Questions at an interface: a nanobody against a glyoxalase from Myxococcia

The target is a glyoxalase from Myxococcia, and the chain shown may be only one domain of it.

Target sequence: MIEHVSLRCSDSKASRRFYERALKPLGYRCDMKYGDSFGFKDEAGRHDFWVTAGKVGTPTHVAFLAPSKAAIDAFHAAALKEGGKDNGEPGPREGYAAYAAFAFDLDGNNVEAVLWESAPAASGRKRPAAAGKRKKKVARR

The binder is a nanobody, a single antibody domain that usually grips its target through three loops, CDR1, CDR2 and CDR3. Its residues are numbered sequentially along the chain shown.

Starting binder sequence: QVQLQESGGGLVQAGGSLRLSCAVSGITVSESGMYWYRQAPGKQRELVAIIYRSGSTFYADSAKGRFTISRDNTKNTVYLQMDNLKPEDTAVYYCNAFYQRRSYWGQGTQVTVSS

Here is the predicted structure of the unmutated complex.
């Protein structure tokens, strides 16, 4: 289990607003500030996601579990409303028993919301970054 | 080739209504999310409305309760019904689709709301 993730951002206030709006459908709240860092609490009360001001490096990928397909649709819509860029509309993902959506945050990090559908006993295949990479390389620049 | 063509913009008095159309070719509107954006002079382009493949719709806060996105699959066309227009709605309105890892944009249609 990952205990927490901290993303560097070029503007922590703007990234706070982006993630507050995008992660709200997933049950997150931003309720902690520590210097230039903002902490997000999940429904279980864990502060497992942070954004902090700093020099931004190579963009990364973060995926959040979602409670429903409707929550994933709302996540993607909120990300676009807050200035994120489309990287994969909500929908079923072929070859994986998942419903997912992808958006770039304000610093180009690939942010995903995912719901694993009813899994057979062989579930647990890694979700490849290739779906997000393929879309990033072709459409955005 | 994917092409998007907006129409239906114009000059309207505050409180009035307009219906924007986006004629789509090269993709089927029911198989992709379709989006409306707008850009006012000196401002960044902003999302106005979404209709997803599922038919779910989402709106910017400034558009909620006044604007309605819809689609007509037989005409392969997306609409934005804009009611109770305000001067702050003055902008160029763009139709947008994301398809096969690419973003497609129309050329835009001007909406001007006079007070």
């Amino acid at each position: 289990m990952i205990e927490h993730v901290s993303l560097r951002c070029s503007d922590s206030k703007a990234s706070r607003r982006f993630y507050e709006r995008a992660l709200k459908p997933l049950g997150y709240r931003c309720d902690m500030k520590y210097g230039d860092s903002f902490g997000f609490k999940d429904e279980a009360g864990r502060h497992d996601f942070w954004v902090t001001a700093g020099k931004v490096g190579t963009p990364t990928h973060v995926a959040f579990l979602a409670p429903s397909k409707a929550a994933i649709d709302a996540f993607h819509a909120a990300a676009l409303k807050e200035g994120g860029k489309d990287n994969g509309e909500p929908g079923p993902r072929e070859g994986y028993a998942a419903y997912a959506a992808f958006a770039f945050d304000l610093d180009g990090n690939n942010v995903e919301a995912v719901l694993w559908e009813s899994a057979p006993a062989a579930s647990g295949r890694k979700r490849p970054a290739a779906a997000g990479k393929r879309k990033k390389k072709v459409a955005r620049r | 080739q994917v092409q998007l063509q907006e129409s239906g913009g114009g000059l309207v008095q505050a409180g009035g209504s307009l219906r924007l159309s986006c004629a789509v070719s090269g993709i089927t509107v029911s198989e992709s999310g379709m989006y409306w954006y707008r850009q006012a002079p000196g401002k960044q382009r902003e999302l106005v409305a979404i209709i997803y493949r599922s038919g779910s719709t989402f709106y910017a806060d400034s558009a909620k309760g006044r604007f309605t996105i819809s689609r007509d699959n037989t005409k392969n066309t997306v609409y934005l019904q804009m009611d109770n227009l305000k001067p702050e709605d003055t902008a160029v309105y763009y139709c947008n689709a994301f398809y096969q890892r690419r973003s497609y944009w129309g050329q835009g249609t001007q909406v001007t709301v006079s007070s």

All structures and outcomes here are computed with a prediction model, not measured, and may not reflect real binding.

The target's site combines a helical face, a strand edge and a loop. The helices supply R21, D73, A74, H76, A77, L80 and K81, the strands D86, N87, P92 and Y99, and the loops E89, P90 and R141. It is a mixed surface: small and greasy around A74, A77 and L80, with acids at D73, D86 and E89 and bases at R21, K81 and R141.

In the starting model, the binder's CDR2 covers the helix. Y52 lies against D73, H76, A77 and P90 and hydrogen-bonds to H76 and to the backbone of D73 and A77. F58 rests on D73, A74 and A77, I50 touches A77, and the backbone of Y59 hydrogen-bonds to K81. From CDR1, the backbone of G33 hydrogen-bonds to E89, while Y35 meets L80 and hydrogen-bonds to D86. Framework residue L47 covers L80 and K81, and CDR3 contributes F98, set against D86 and N87.

Each mutant below starts from the incumbent, the best design so far. At first that is the starting binder.

1. Q: R101 sits in the binder's CDR3, near the target's A139. What happens with the swap R101->I, which trades a long positive side chain for a greasy one?

A: The mutant ranks far worse, and the incumbent stays. R101 only grazes A139 in the old model, so little visible contact is at stake. The model finds no placement for I101 that it trusts, so no new contact can be read. Losing the positive charge may matter on a surface with several acids, but the contacts do not show it.

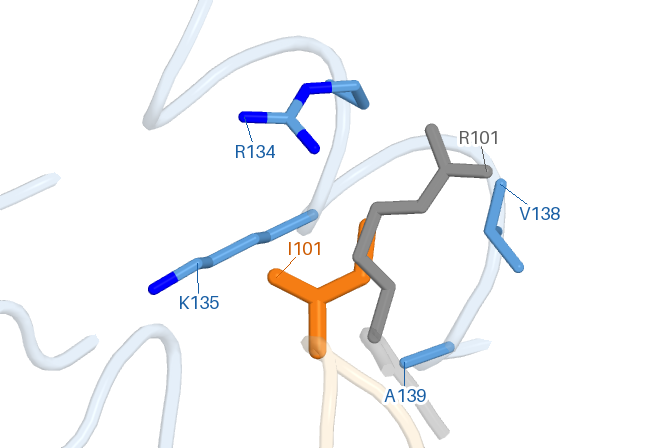
Close-up of R101->I laid onto the earlier pose, with the old side chain in gray, the new one in orange and target residues R134, K135, V138 and A139 in blue. Here and below, any dashes link polar atoms that lie close in one sampled model; a bond that most other predictions lack is treated as absent in the text.

2. Q: Two swaps come together: F58->H in CDR2, over the target's helix, and R102->G in CDR3. How does the pair fare?

A: This one ranks worse, so the incumbent is kept. F58 rests on D73, A74 and A77, whereas R102 has no lasting contact with the target. Neither H58 nor G102 is placed with confidence. Histidine is more polar than phenylalanine, which may suit the two alanines less well, but the pair cannot tell us which swap does the harm.

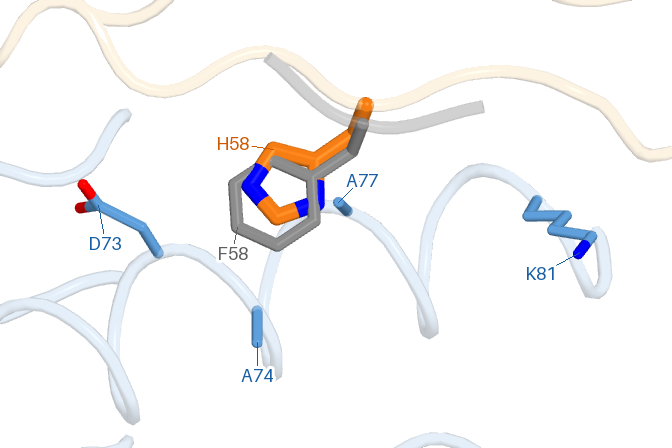
Close-up of F58->H, with target residues D73, A74, A77 and K81.

3. Q: F98, in CDR3, faces the strand edge of the target. What does F98->Y do, keeping the ring and adding a hydroxyl?

A: It ranks far worse, and the incumbent carries on. F98 lies against D86 and N87, but the model no longer settles on a reliable pose once Y98 replaces it. The added polar group is the only chemical change, so this position appears sensitive to it here. The contacts do not say why.

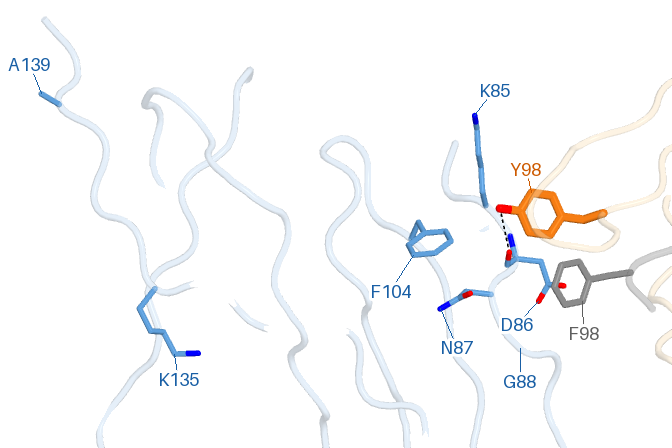
Close-up of F98->Y, with target residues K85, D86, N87, G88, F104, K135 and A139.

4. Q: Now three swaps at once: E31->Q in CDR1, Y52->F in CDR2 and R101->H in CDR3. Can the interface absorb them?

A: The triple mutant ranks far worse and is set aside. Y52 has the most to lose: it covers D73, H76, A77 and P90 and hydrogen-bonds to H76 and to the backbone of D73 and A77. Phenylalanine keeps the ring but has no hydroxyl for hydrogen bonding, a plausible part of the loss. E31 and R101 touch only lightly, at E89 and A139. With no dependable pose for the mutant, the blame cannot be divided.

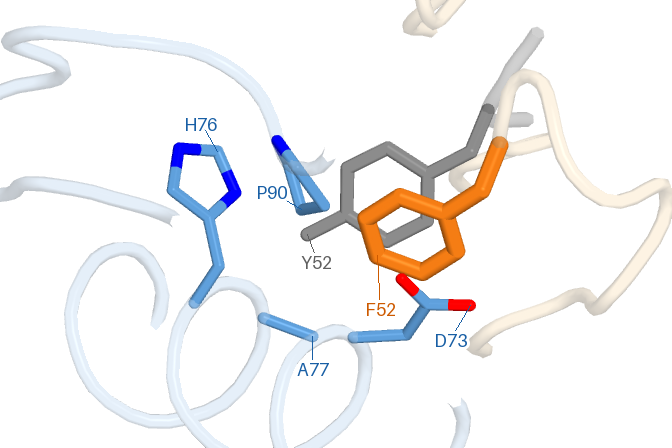
Close-up of Y52->F, with target residues D73, H76, A77 and P90.

5. Q: Another trio: G33->Y in CDR1, with Y52->S and R53->D in CDR2. What becomes of a design with a bulkier CDR1 and a smaller residue 52?

A: It ranks far worse, leaving the incumbent in place. G33 makes its hydrogen bond to E89 through its backbone, and Y52 spans D73, H76, A77 and P90; R53 has no steady partner. Serine is too small to replace tyrosine's broad contact, which probably contributes. The new pose is too uncertain to separate that from the other two swaps.

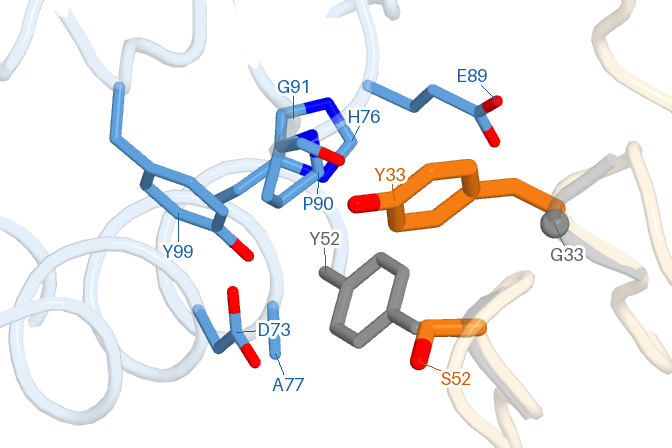
Close-up of Y52->S and G33->Y laid onto the earlier pose, with target residues D73, H76, A77, E89, P90, G91 and Y99.

6. Q: Return to F58, the CDR2 ring over the helix. What if only F58->Y is made?

A: The mutant ranks far worse, and the incumbent remains. F58 sits against D73, A74 and A77; for Y58 the model offers no pose firm enough to interpret. The change is small, a single added hydroxyl, and the old contacts alone do not explain so large a fall.

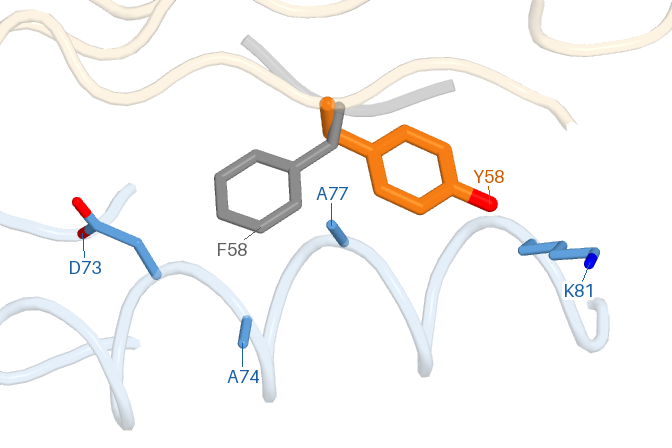
Close-up of F58->Y, with target residues D73, A74, A77 and K81.

7. Q: Keep F58->Y, but add F98->V in CDR3. Does the partner change the picture?

A: This double mutant ranks about the same as the incumbent, which is retained. Y58 now rests on D73, A74 and A77, just as F58 does. V98 leaves D86 and N87 and touches E89 instead. So tyrosine can fit at 58 in at least one setting, and a smaller residue can be tolerated at 98 alongside it. Why the pair holds up when F58->Y alone does not is unclear from the contacts.

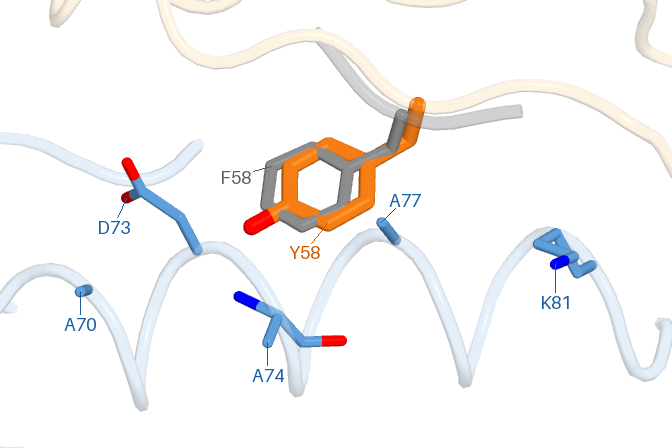
Close-up of F58->Y, with target residues A70, D73, A74, A77 and K81.

8. Q: Y35 in CDR1 and F98 in CDR3 both face the region around D86. What follows from Y35->R with F98->Q?

A: The result ranks worse, and the incumbent holds its place. Y35 covers L80 and hydrogen-bonds to D86, and F98 lies beside D86 and N87. Both aromatic rings go, and no confident arrangement takes their place. Giving up greasy surface near L80 may hurt, although the two swaps are not tested apart.

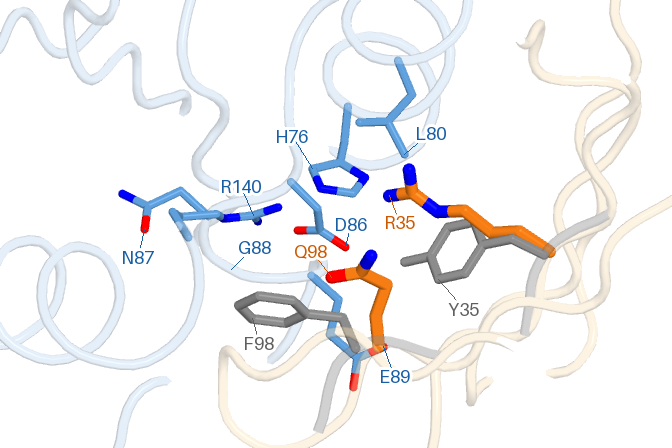
Close-up of Y35->R and F98->Q laid onto the earlier pose, with target residues H76, L80, D86, N87, G88, E89 and R140.

9. Q: R53, in CDR2, has no steady contact with the target. Is it then free to change, as in R53->I?

A: Apparently not: the mutant ranks far worse and is dropped. There is no old contact to lose, and I53 gets no trustworthy placement. Arginine is charged and isoleucine is greasy, but the contacts do not explain the size of the effect. A residue that looks idle in a model is not necessarily replaceable.

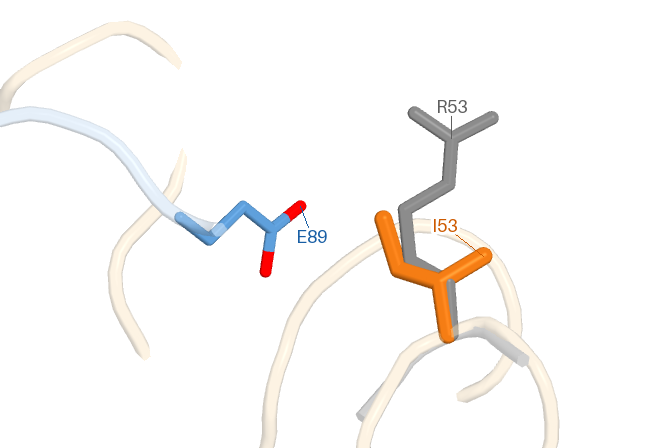
Close-up of R53->I laid onto the earlier pose, with target residue E89.

10. Q: Three swaps again: F58->V in CDR2, with F98->Y and R101->K in CDR3. Does keeping the positive charge at 101 suffice?

A: No, the trio ranks far worse, and the incumbent stays. F58 loses its ring and so some of the surface it can offer D73, A74 and A77. F98->Y also ranks far worse when made alone, so it may weigh on this result too. R101 merely brushes A139. The predicted pose is unreliable, and the shares stay unknown.

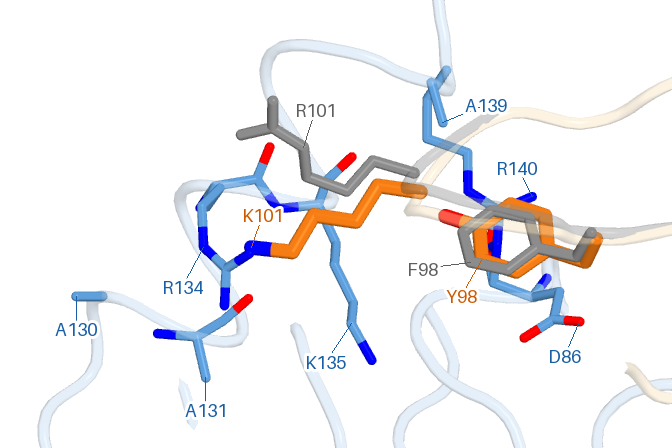
Close-up of F98->Y and R101->K laid onto the earlier pose, with target residues D86, A130, A131, R134, K135, A139 and R140.

11. Q: Consider S56->A in CDR2 and F98->K in CDR3. What does a positive charge do where the phenylalanine was?

A: The mutant ranks far better and becomes the incumbent. K98 now sits against D86 and E89, where F98 met D86 and N87. A positive side chain beside two acids is a likely source of the gain. A56 brushes D73 just as S56 does. Still, the whole pose shifts and the swaps come together, so the credit is not settled.

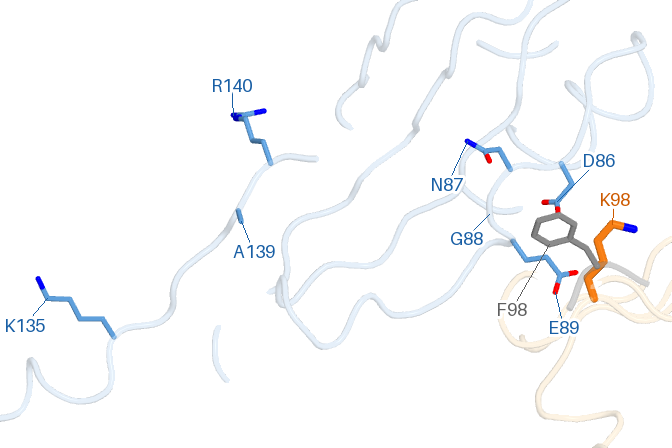
Close-up of F98->K, with target residues D86, N87, G88, E89, K135, A139 and R140.

12. Q: On this new incumbent, try S32->N in CDR1 with Y52->S and Y59->D in CDR2. Is Y52 easier to replace now?

A: There is no sign of it: the mutant ranks far worse, and the incumbent is kept. Y52 still covers D73, H76, A77 and P90, with hydrogen bonds to H76 and to the backbone of A77. Serine offers far less surface, a probable cost. S32 is only marginally in touch with E89, and Y59 reaches K81 through its backbone. The model does not commit to a pose, so the three effects remain tangled.

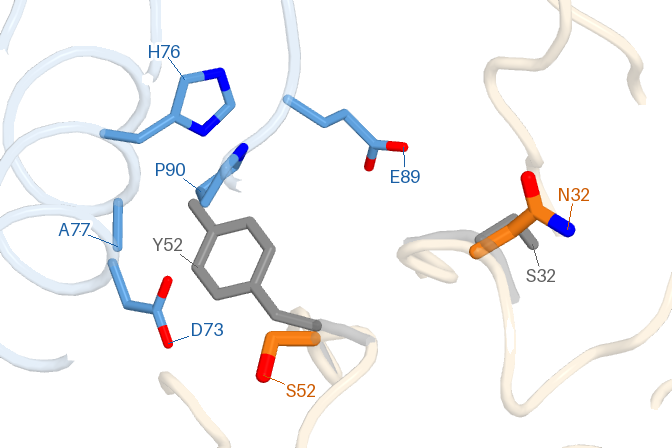
Close-up of Y52->S and S32->N laid onto the earlier pose, with target residues D73, H76, A77, E89 and P90.

13. Q: Y99 is a CDR3 residue with no steady target contact. What does Y99->V change?

A: It ranks better, and the mutant is the new incumbent. V99 does not hold the target either, so any benefit is indirect. Elsewhere, the binder's R101 now rests against the target's R140, which puts two like charges close together. That is not an obvious advantage, and the contacts leave the improvement unexplained.

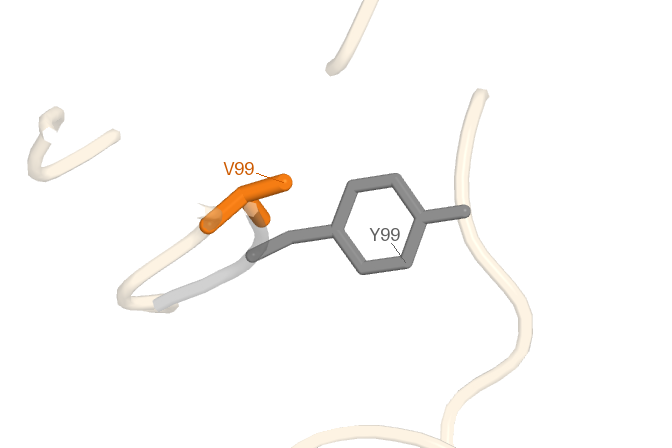
Close-up of Y99->V, with the old binder laid onto the new pose and no target residue near enough to be drawn.

14. Q: Next come S32->Q and G33->Y in CDR1, with Y59->G in CDR2. Can CDR1 take larger side chains here?

A: Not in this company: the mutant ranks far worse, and the incumbent survives. G33 hydrogen-bonds to E89 through its backbone, and a bulky tyrosine could crowd that spot. S32 and Y59 have only slight contact, with E89 and K81. None of the new residues is placed confidently, so crowding remains a guess.

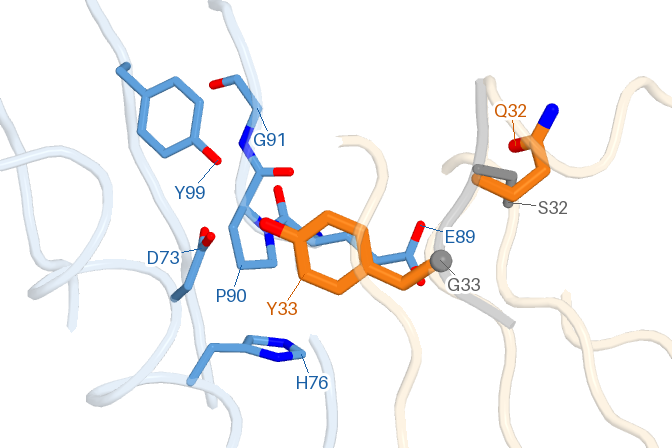
Close-up of G33->Y and S32->Q laid onto the earlier pose, with target residues D73, H76, E89, P90, G91 and Y99.

15. Q: Finally for this stretch of sequence, take Y59->P in CDR2 with R102->Q and S103->E in CDR3. What does a proline do beside K81?

A: The mutant ranks better and replaces the incumbent. P59 makes a backbone hydrogen bond to K81, where Y59 has only a faint contact. Q102 and E103, like the residues before them, have no steady hold on the target. The model also loses a salt bridge from the binder's D61 to K81 and the contact between R101 and R140. The new backbone bond may help, but the three swaps are not separated.

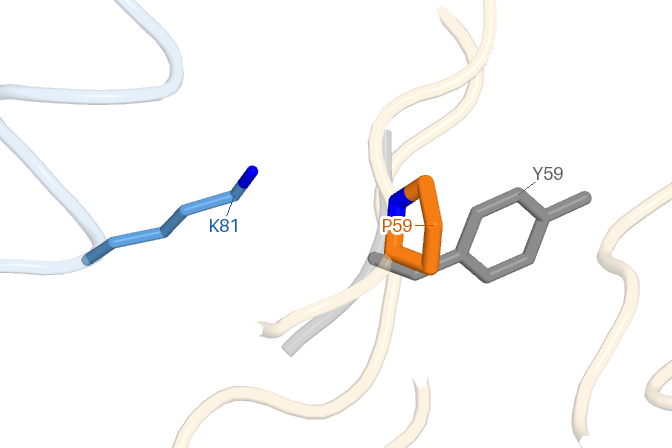
Close-up of Y59->P, with target residue K81.

The overall best design is this last incumbent, carrying S56->A, F98->K, Y99->V, Y59->P, R102->Q and S103->E. It ranks far better than the starting binder, and its interface is predicted with confidence.

Final binder sequence: QVQLQESGGGLVQAGGSLRLSCAVSGITVSESGMYWYRQAPGKQRELVAIIYRSGATFPADSAKGRFTISRDNTKNTVYLQMDNLKPEDTAVYYCNAKVQRQEYWGQGTQVTVSS

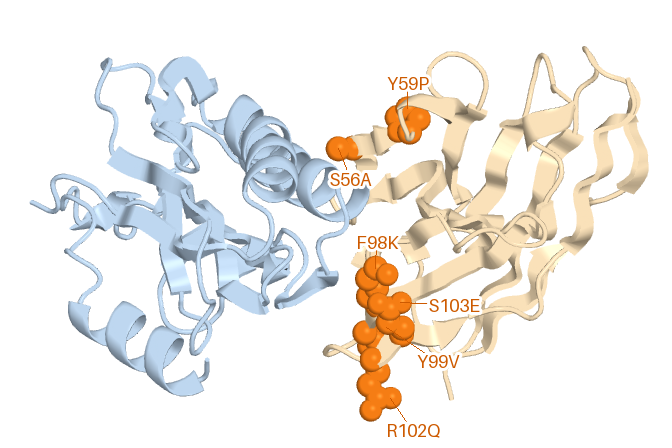
The whole final complex, with the target in pale blue, the binder in pale orange and the side chains that differ from the start as orange spheres.

What does this target want from a binder? Over the helix, the predictions favor a broad aromatic residue that can also hydrogen-bond: Y52 covers D73, H76, A77 and P90 in the final model, and every mutant that replaces it ranks far worse, though always with other swaps. F58 adds greasy cover on D73, A74 and A77. Tyrosine can make the same contacts there, but its ranking depends on what accompanies it. I50 and L47 extend the greasy cover to A77, L80 and K81.

At the acidic edge, a positive residue at 98 looks favorable: K98 lies against D86 in the final model. Its benefit is seen only together with S56->A, and F98->Y is best avoided. Y35 adds contact with L80 and E89 and a hydrogen bond to E89. Small G33 leaves its backbone free to bond E89, and both mutants with tyrosine there rank far worse, again in company.

Around the rim, P59 offers a backbone hydrogen bond to K81, S54 hydrogen-bonds to D73, and D61 pairs its negative charge with R21. R101 hydrogen-bonds to N87, and no replacement tried at 101 helps, though only isoleucine is tested alone. R53 also merits caution despite its lack of steady contact. The predictions favor keeping the aromatic cover on the helix, matching charge at the acidic edge and testing combined swaps separately before crediting any one of them.